Side-chain swaps in a nanobody against nucleoside 2-deoxyribosyltransferase

The nanobody covers a patch of loops and neighbouring helices on its target, a nucleoside 2-deoxyribosyltransferase from Chloroflexota. This surface mixes hydrophobic side chains, charged groups and exposed backbone.

Target sequence: MSRIYIAGPLFNTHERWYLERIAEALEGAGHTTFLPHRDAGLVDFTAPGAQARIFRDDIAALDACDRCVALLTGADQDSGTSAELGYMFARGVPCFGLSDDFRYLNNMIWGICGEGGRIAKDIPGLLELLRMDAGDAG

Starting nanobody: QVQLVESGGGLVQPGGSLRLSCAASRSLDGLIYMGWYRQAPGKERESVASHLLGRGPGYADSVKGRFTISRDNAKNTVYLQMNSLKPEDTAVYYCTTQLEGEEEPSWGQGTQVTVSS

Here is the predicted structure of the unmutated complex.
Amino acid sequence: MSRIYIAGPLFNTHERWYLERIAEALEGAGHTTFLPHRDAGLVDFTAPGAQARIFRDDIAALDACDRCVALLTGADQDSGTSAELGYMFARGVPCFGLSDDFRYLNNMIWGICGEGGRIAKDIPGLLELLRMDAGDAG
Amino acid sequence: QVQLVESGGGLVQPGGSLRLSCAASRSLDGLIYMGWYRQAPGKERESVASHLLGRGPGYADSVKGRFTISRDNAKNTVYLQMNSLKPEDTAVYYCTTQLEGEEEPSWGQGTQVTVSS
């Protein structure tokens, strides 16, 4: 069963909004998703050991997913998104990118996303790439 | 040391709105964390809203959809917009921040919010 980690920058309202639209589309297609700002929730950063606890929770969320979808919009990719892609790639998890503006993509990010073959320009394209990948799992 | 001063609390009827402000004594450049906590009489202090750099905002279930954390970098101010207020939101609200390089978070003195008919 496909459970998809949704990676992307979370710094402003339109980034978070679009990630929510991506999650809705993936769930409408029958996948389950983990979207960090929706699902990780409240963070108590004031307690001792908070940073390590957040890291472990993030790793647990990544480990629970068997696909990764990353929003790659922007002049440079978000460092957290890039780290999550690297982690999932090293686990052997198929990683997919969505870029609805066409800009130069970092070679590592491009390579992680199927050497460009798992990068879509829009949500329908992303859903198609995921559908084709599920057929290959057999 | 960053000094934080909350304001914008007060008495409001159920269903009303308030905007809490948290003014910092210096630049919030390098801010890694900002949050709002509240403490009702006889209860433990609880987190209600957080924003961790690179993760985005999070909210307690009891306030999700009603409260919004934000900041204005030009004014060195953190905000909590509170809509659809309920009597159970009555508490002293505290602002907290942590800047890059600080060992401990900074805390404000608190502002009282009272939601009553």
């Amino acid at each position: 069963m496909s459970r998809i980690y949704i990676a992307g920058p979370l710094f402003n309202t339109h980034e978070r909004w679009y990630l929510e639209r991506i999650a809705e589309a993936l769930e409408g297609a029958g996948h389950t998703t983990f979207l960090p700002h929706r699902d990780a929730g409240l963070v108590d950063f004031t307690a001792p050991g908070a940073q390590a606890r957040i890291f472990r929770d993030d790793i647990a969320a990544l480990d629970a997913c068997d696909r990764c979808v990353a929003l790659l919009t922007g002049a440079d990719q978000d460092s957290g998104t890039s780290a999550e892609l690297g982690y999932m790639f090293a686990r052997g998890v198929p990683c997919f990118g969505l870029s609805d503006d066409f800009r130069y993509l970092n070679n590592m990010i491009w390579g992680i996303c199927g050497e460009g073959g798992r990068i879509a320009k829009d949500i329908p394209g992303l859903l198609e790439l995921l559908r084709m990948d599920a057929g290959d799992a057999g | 040391q960053v000094q934080l001063v909350e304001s914008g609390g007060g008495l409001v009827q159920p269903g009303g709105s308030l905007r809490l402000s948290c003014a910092a004594s210096r630049s919030l450049d390098g801010l890694i964390y900002m949050g709002w906590y509240r403490q009702a009489p006889g209860k433990e202090r609880e987190s209600v809203a957080s924003h961790l750099l690179g993760r985005g905002p999070g909210y307690a279930d009891s306030v999700k959809g009603r409260f919004t954390i934000s900041r204005d970098n030009a004014k060195n101010t953190v905000y909590l917009q509170m809509n659809s207020l309920k009597p159970e939101d009555t508490a002293v609200y505290y602002c907290t921040t942590q800047l890059e390089g600080e060992e401990e978070p900074s805390w404000g003195q608190g502002t009282q919010v009272t939601v009553s008919s």

All structures and outcomes here are computed, and none has been tested in the laboratory. Each candidate is compared with the baseline, the best design so far. Numbering runs sequentially along each chain rather than by an antibody scheme. Residues belong to the nanobody unless marked as the target's.

Candidate 1. In CDR2, Ser50 hydrogen-bonds to the backbone of target Val43, Leu52 lies against target Phe45 and Ile54, and Tyr59 grazes target Leu42. What does p.Ser50Thr/p.Leu52Phe/p.Tyr59Phe do?

Prediction: It scores below the baseline. No reliable pose emerges, and blame cannot be assigned to one swap.

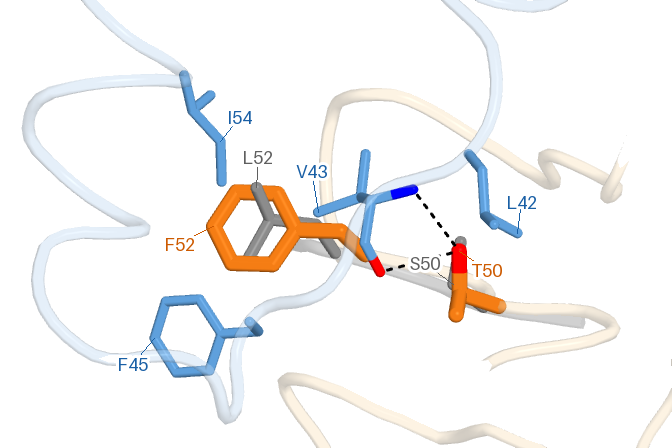
The swaps p.Ser50Thr/p.Leu52Phe, old side chains gray and new orange, with target Leu42, Val43, Phe45 and Ile54 in blue. Each close-up shows one of several predicted models, with close polar atoms joined by dashes; the discussion ignores those that don't recur across predictions.

Candidate 2. How does p.Ser50Asn/p.Leu52Ile/p.Tyr59Gly fare at those same contacts?

Prediction: It comes out far behind, with its placement uncertain. Reshaping two contact residues while removing an aromatic ring may unsettle CDR2.

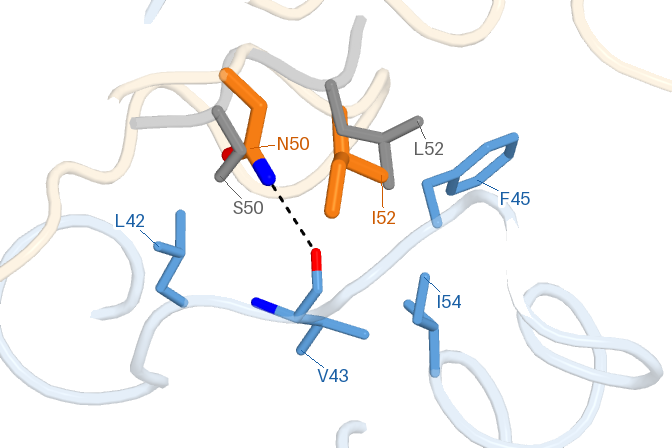
The swaps p.Ser50Asn/p.Leu52Ile with target Leu42, Val43, Phe45 and Ile54.

Candidate 3. Ile32 in CDR1 touches target Phe45, Ser50 bonds to target Val43, and Thr96 in CDR3 skims target Thr46. What follows from p.Ile32Phe/p.Ser50Val/p.Thr96Ser?

Prediction: Predicted binding is much weaker, with no dependable pose. Valine lacks serine's hydrogen-bonding hydroxyl, which is one possible cause.

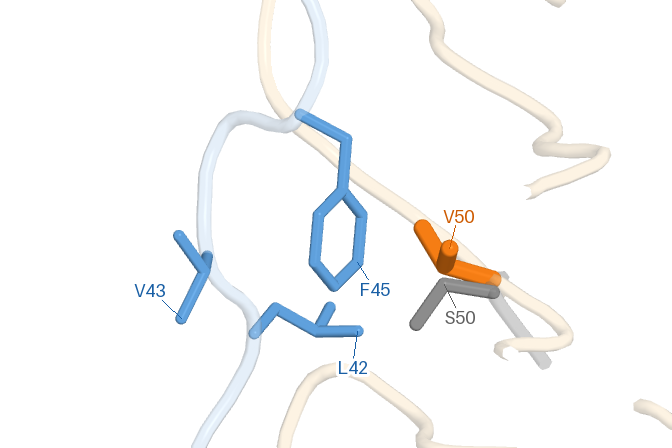
The swap p.Ser50Val with target Leu42, Val43 and Phe45.

Candidate 4. Leu53 in CDR2 rests on target Phe11. Does p.Leu53Tyr matter?

Prediction: It scores about level, so the baseline stays. Tyrosine meets the same ring, suggesting that either side chain can cover it.

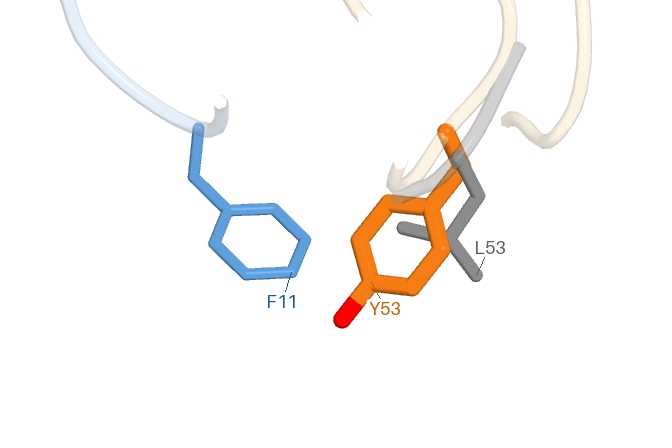
The swap p.Leu53Tyr with target Phe11.

Candidate 5. In CDR2, Gly54 brushes target Leu10 and Phe11, and Gly58 brushes target Gly41 and Leu42. Pro105 in CDR3 contacts target Thr46. What about p.Gly54Pro/p.Gly58Leu/p.Pro105Lys?

Prediction: It scores far below the baseline and cannot be placed reliably. Proline and leucine may restrict or crowd the loop where glycines fit.

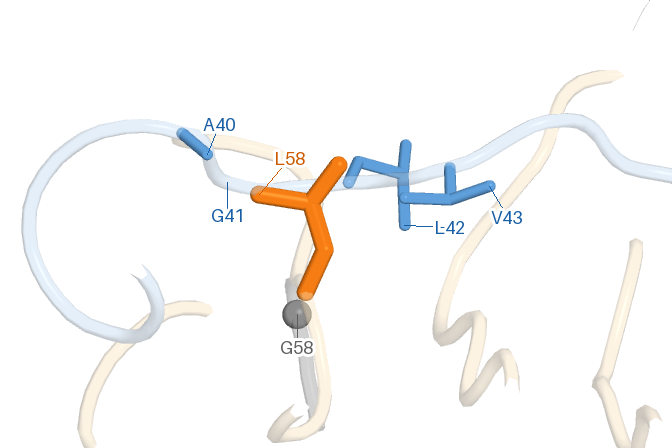
The swap p.Gly58Leu, laid onto the baseline pose, with target Ala40, Gly41, Leu42 and Val43.

Candidate 6. Ser50 bonds to target Val43, Gly54 borders target Phe11, and Pro57 in CDR2 leans on target Arg16. Where does p.Ser50Gly/p.Gly54Pro/p.Pro57Leu land?

Prediction: It comes out behind, without a clear pose. Losing the hydroxyl or relocating a rigid proline could each contribute.

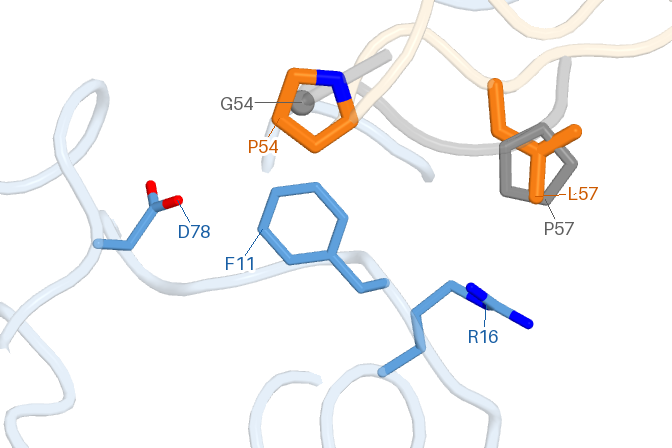
The swaps p.Gly54Pro/p.Pro57Leu, laid onto the baseline pose, with target Phe11, Arg16 and Asp78.

Candidate 7. Tyr33 in CDR1 bonds to the backbone of target Val43 and touches target Phe45. Pro57 and Pro105 meet target Arg16 and Thr46, respectively. What does p.Tyr33Phe/p.Pro57Ser/p.Pro105Gly change?

Prediction: Predicted binding is about the same, and the baseline stands. Phe33 keeps the ring contact, but the hydrogen bond and both proline contacts go. Arg55 may compensate, gaining a backbone-to-backbone bond with target His37 and contacts with target Ala40 and Ile54.

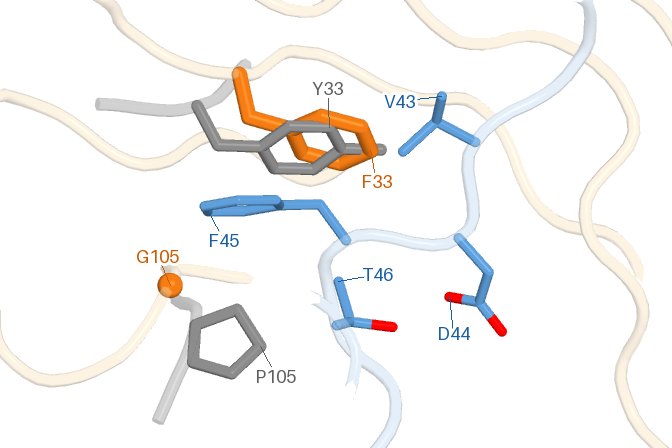
The swaps p.Tyr33Phe/p.Pro105Gly with target Val43, Asp44, Phe45 and Thr46.

Candidate 8. Arg55 in CDR2 lies against target Val43 and forms a salt bridge with target Asp58. How does p.Arg55Asn compare?

Prediction: It scores below the baseline, with no trustworthy pose. Short, neutral asparagine cannot form the salt bridge, which likely explains the drop.

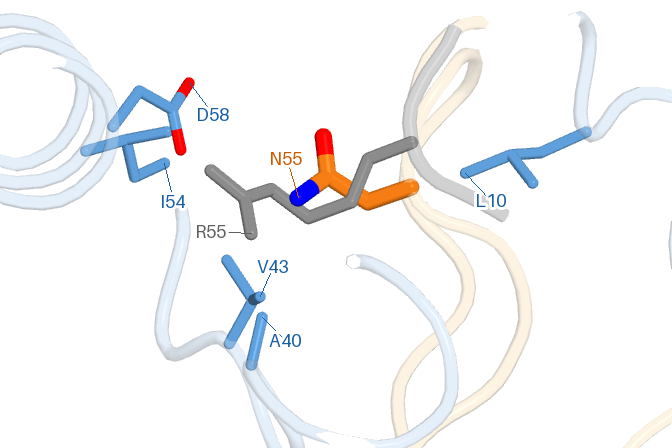
The swap p.Arg55Asn with target Leu10, Ala40, Val43, Ile54 and Asp58.

Candidate 9. Pro105 touches target Thr46. What is the effect of p.Pro105Phe?

Prediction: It comes out ahead and becomes the baseline. Phe105 reaches both target Phe45 and Thr46, while Ile32 loses its contact with target Phe45. The larger ring probably covers this loop more fully.

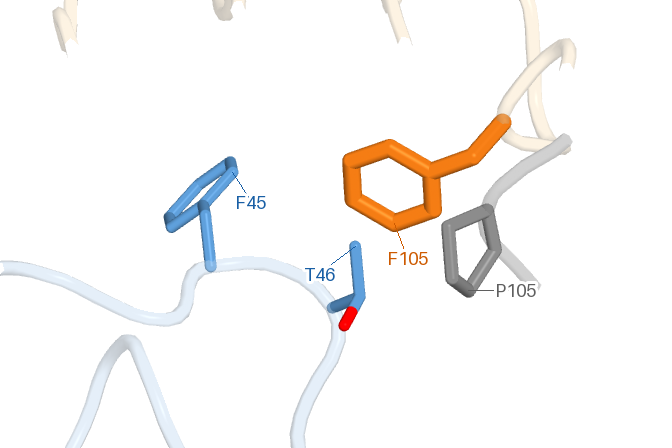
The swap p.Pro105Phe with target Phe45 and Thr46.

Candidate 10. Gly54 lightly touches target Leu10 and Phe11, Tyr59 skims target Gly41 and Leu42, and Gln98 in CDR3 grazes target Phe45. Does p.Gly54Ala/p.Tyr59Leu/p.Gln98Lys shift the result?

Prediction: It roughly ties the baseline and is not kept. Ala54 settles against target Phe11, Leu59 stays marginal, and Lys98 makes no lasting contact.

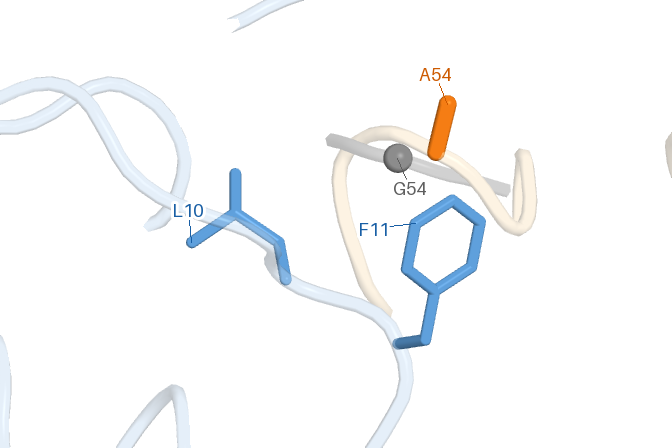
The swap p.Gly54Ala with target Leu10 and Phe11.

Candidate 11. Tyr33 engages target Val43 and Phe45, Gly58 borders target Gly41 and Leu42, and Phe105 covers target Phe45 and Thr46. What comes of p.Tyr33Trp/p.Gly58Ala/p.Phe105Leu?

Prediction: It scores about even, leaving the baseline in place. Trp33 and Leu105 keep their partners, and Ala58 fits more closely. Gains here and nearby may be offset in the framework, where Tyr37 loses its bond to target Thr46 and Ser47 leaves target Leu42.

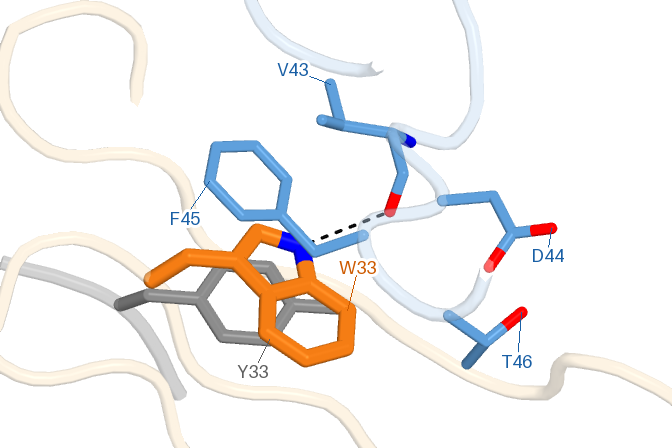
The swap p.Tyr33Trp with target Val43, Asp44, Phe45 and Thr46.

Candidate 12. Ser50 bonds to target Val43, while Leu53 rests on target Phe11 and Gly54 just reaches it. How does p.Ser50Thr/p.Leu53Met/p.Gly54Glu perform?

Prediction: Predicted binding is stronger, and all three swaps carry forward. Thr50 keeps the backbone bond and adds contact with target Leu42, plausibly through its extra methyl group. Glu54 meets target Phe11 as Met53 eases away, and Tyr33 gains a bond to the backbone of target Phe45. No single swap can be credited.

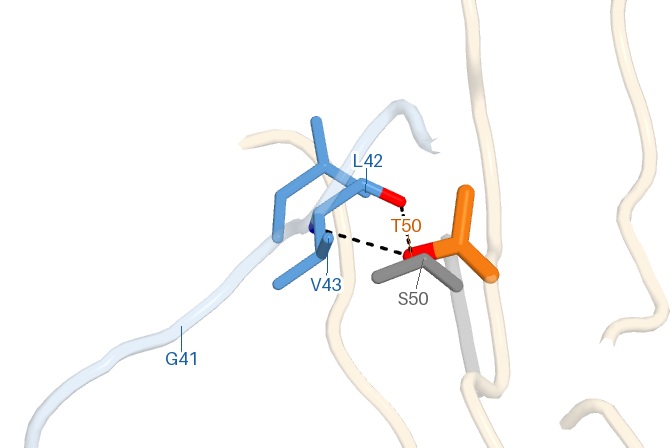
The swap p.Ser50Thr with target Gly41, Leu42 and Val43.

Candidate 13. Glu54 contacts target Phe11, Glu100 in CDR3 has no regular target partner, and Phe105 covers target Phe45 and Thr46. What does p.Glu54Gly/p.Glu100Arg/p.Phe105Pro bring?

Prediction: It falls behind the baseline. Gly54 only grazes target Phe11, Pro105 misses target Phe45, and Arg100 stays clear of the target. Tyr37 also loses its bond to target Thr46. Reduced cover of the two target rings is a plausible cause.

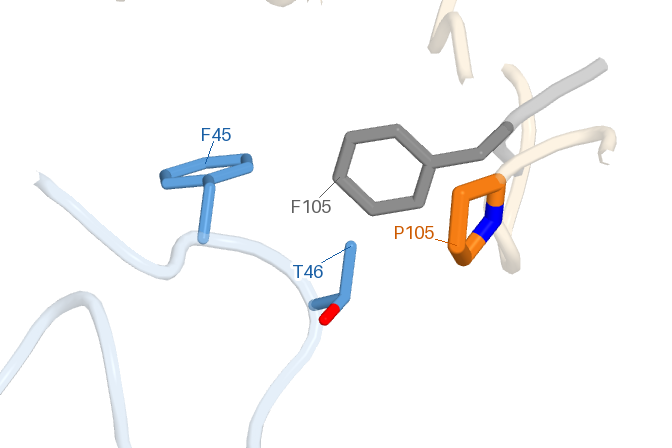
The swap p.Phe105Pro with target Phe45 and Thr46.

Candidate 14. Tyr33 now bonds to the backbones of target Val43 and Phe45. What does p.Tyr33Trp do alone?

Prediction: Predicted binding is weaker. Trp33 adds contact with target Thr46 but bonds only to target Val43. Tyrosine's hydroxyl can both donate and accept hydrogen bonds, which may suit this backbone better than tryptophan's lone donor.

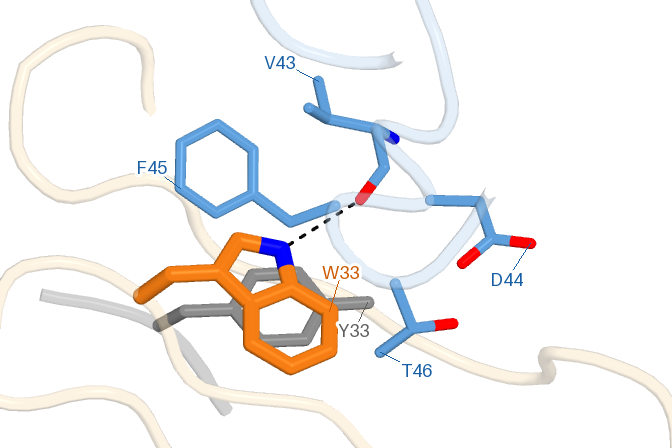
The swap p.Tyr33Trp with target Val43, Asp44, Phe45 and Thr46.

Candidate 15. Gly56 in CDR2 makes faint contact with target Leu10 and Arg16. How does p.Gly56Ile fare?

Prediction: It scores far below the baseline. Ile56 presses against target His37, and Glu54 loses target Phe11. A branched side chain probably displaces a turn that suits glycine.

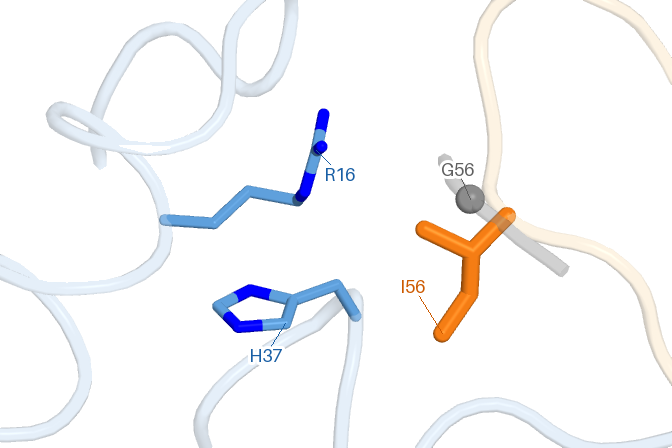
The swap p.Gly56Ile with target Arg16 and His37.

Candidate 16. Leu52 meets target Phe45, Glu54 meets target Phe11, and Gly58 skims target Gly41 and Leu42. What happens with p.Leu52Phe/p.Glu54Tyr/p.Gly58Phe?

Prediction: The candidate comes out far behind, with no convincing pose. Three added rings may overcrowd CDR2.

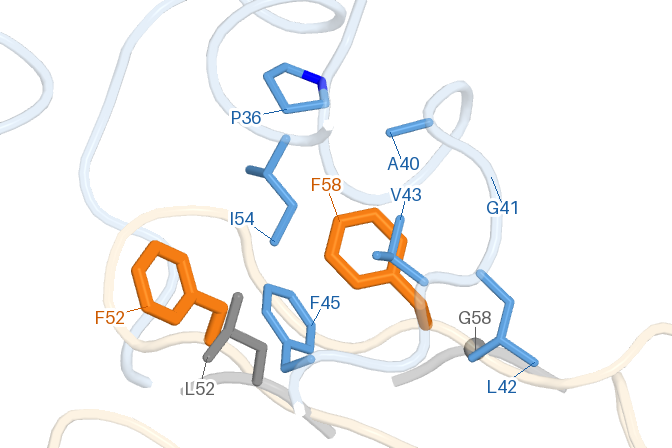
The swaps p.Leu52Phe/p.Gly58Phe with target Pro36, Ala40, Gly41, Leu42, Val43, Phe45 and Ile54.

Candidate 17. Phe105 lies across target Phe45 and Thr46. What does adding a hydroxyl through p.Phe105Tyr do?

Prediction: It scores below the baseline. Tyr105 keeps both contacts and adds a bond to the backbone of target Phe45, so the contacts do not explain the result.

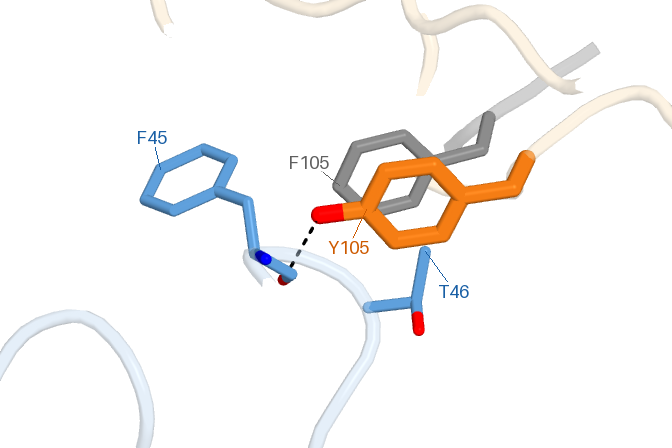
The swap p.Phe105Tyr with target Phe45 and Thr46.

Candidate 18. Met53 brushes target Leu10 and Phe11, Gln98 grazes target Phe45, and Glu100 lacks a lasting target contact. Where does p.Met53Tyr/p.Gln98Lys/p.Glu100Arg land?

Prediction: It scores above the baseline and replaces it. Tyr53 rests on target Phe11. Arg55 gains contacts with target Pro36 and Gly41 and a bond to the backbone of target Ala40, while Tyr37 loses its bond to target Thr46. Ring packing may help, though added positive charge could also matter, even with Lys98 and Arg100 making no steady contact.

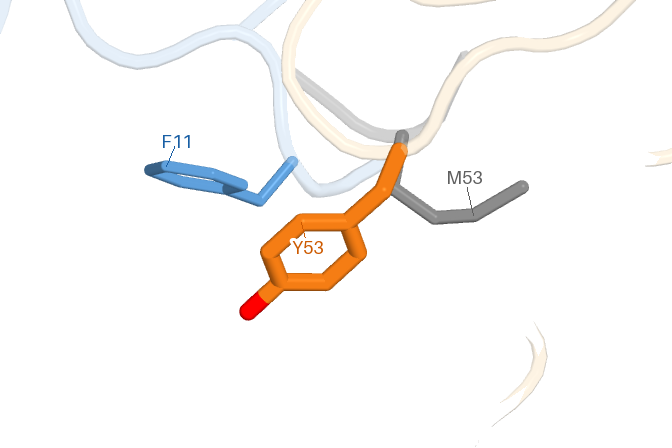
The swap p.Met53Tyr with target Phe11.

Candidate 18 is the best overall, carrying p.Ser50Thr/p.Leu53Tyr/p.Gly54Glu/p.Gln98Lys/p.Glu100Arg/p.Pro105Phe. It scores far above the start, and its predicted interface is moderately confident.

Final nanobody: QVQLVESGGGLVQPGGSLRLSCAASRSLDGLIYMGWYRQAPGKERESVATHLYERGPGYADSVKGRFTISRDNAKNTVYLQMNSLKPEDTAVYYCTTKLRGEEEFSWGQGTQVTVSS

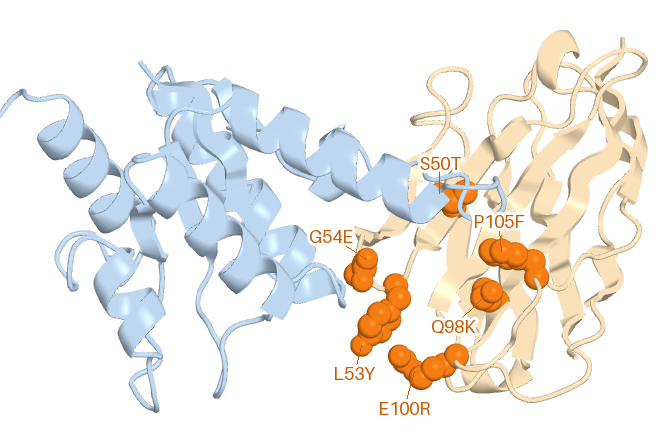
The final complex, target pale blue and nanobody pale orange, with side chains that differ from the start as orange spheres.

The predictions favor a binder that pairs hydrogen bonds with hydrophobic cover along the target loop from Leu42 to Thr46. Tyr33 and Thr50 offer hydroxyls to its backbone, Leu52 and Phe105 supply nonpolar surface to target Phe45, and framework Tyr37 and Trp107, never varied, meet target Asp44 and Thr46. Long, positive Arg55 reaches target Asp58, and Pro57 rests on target Arg16. Tyr53 covers target Phe11, though leucine does about as well in the starting design.

The predictions disfavor asparagine at 55, isoleucine at 56 and, as single swaps, tryptophan at 33 or tyrosine in place of Phe105. Combinations that remove the hydroxyl at 50, replace Leu52, put proline at 54 or add a large side chain at 58 also fall behind, although none of those swaps is tested alone.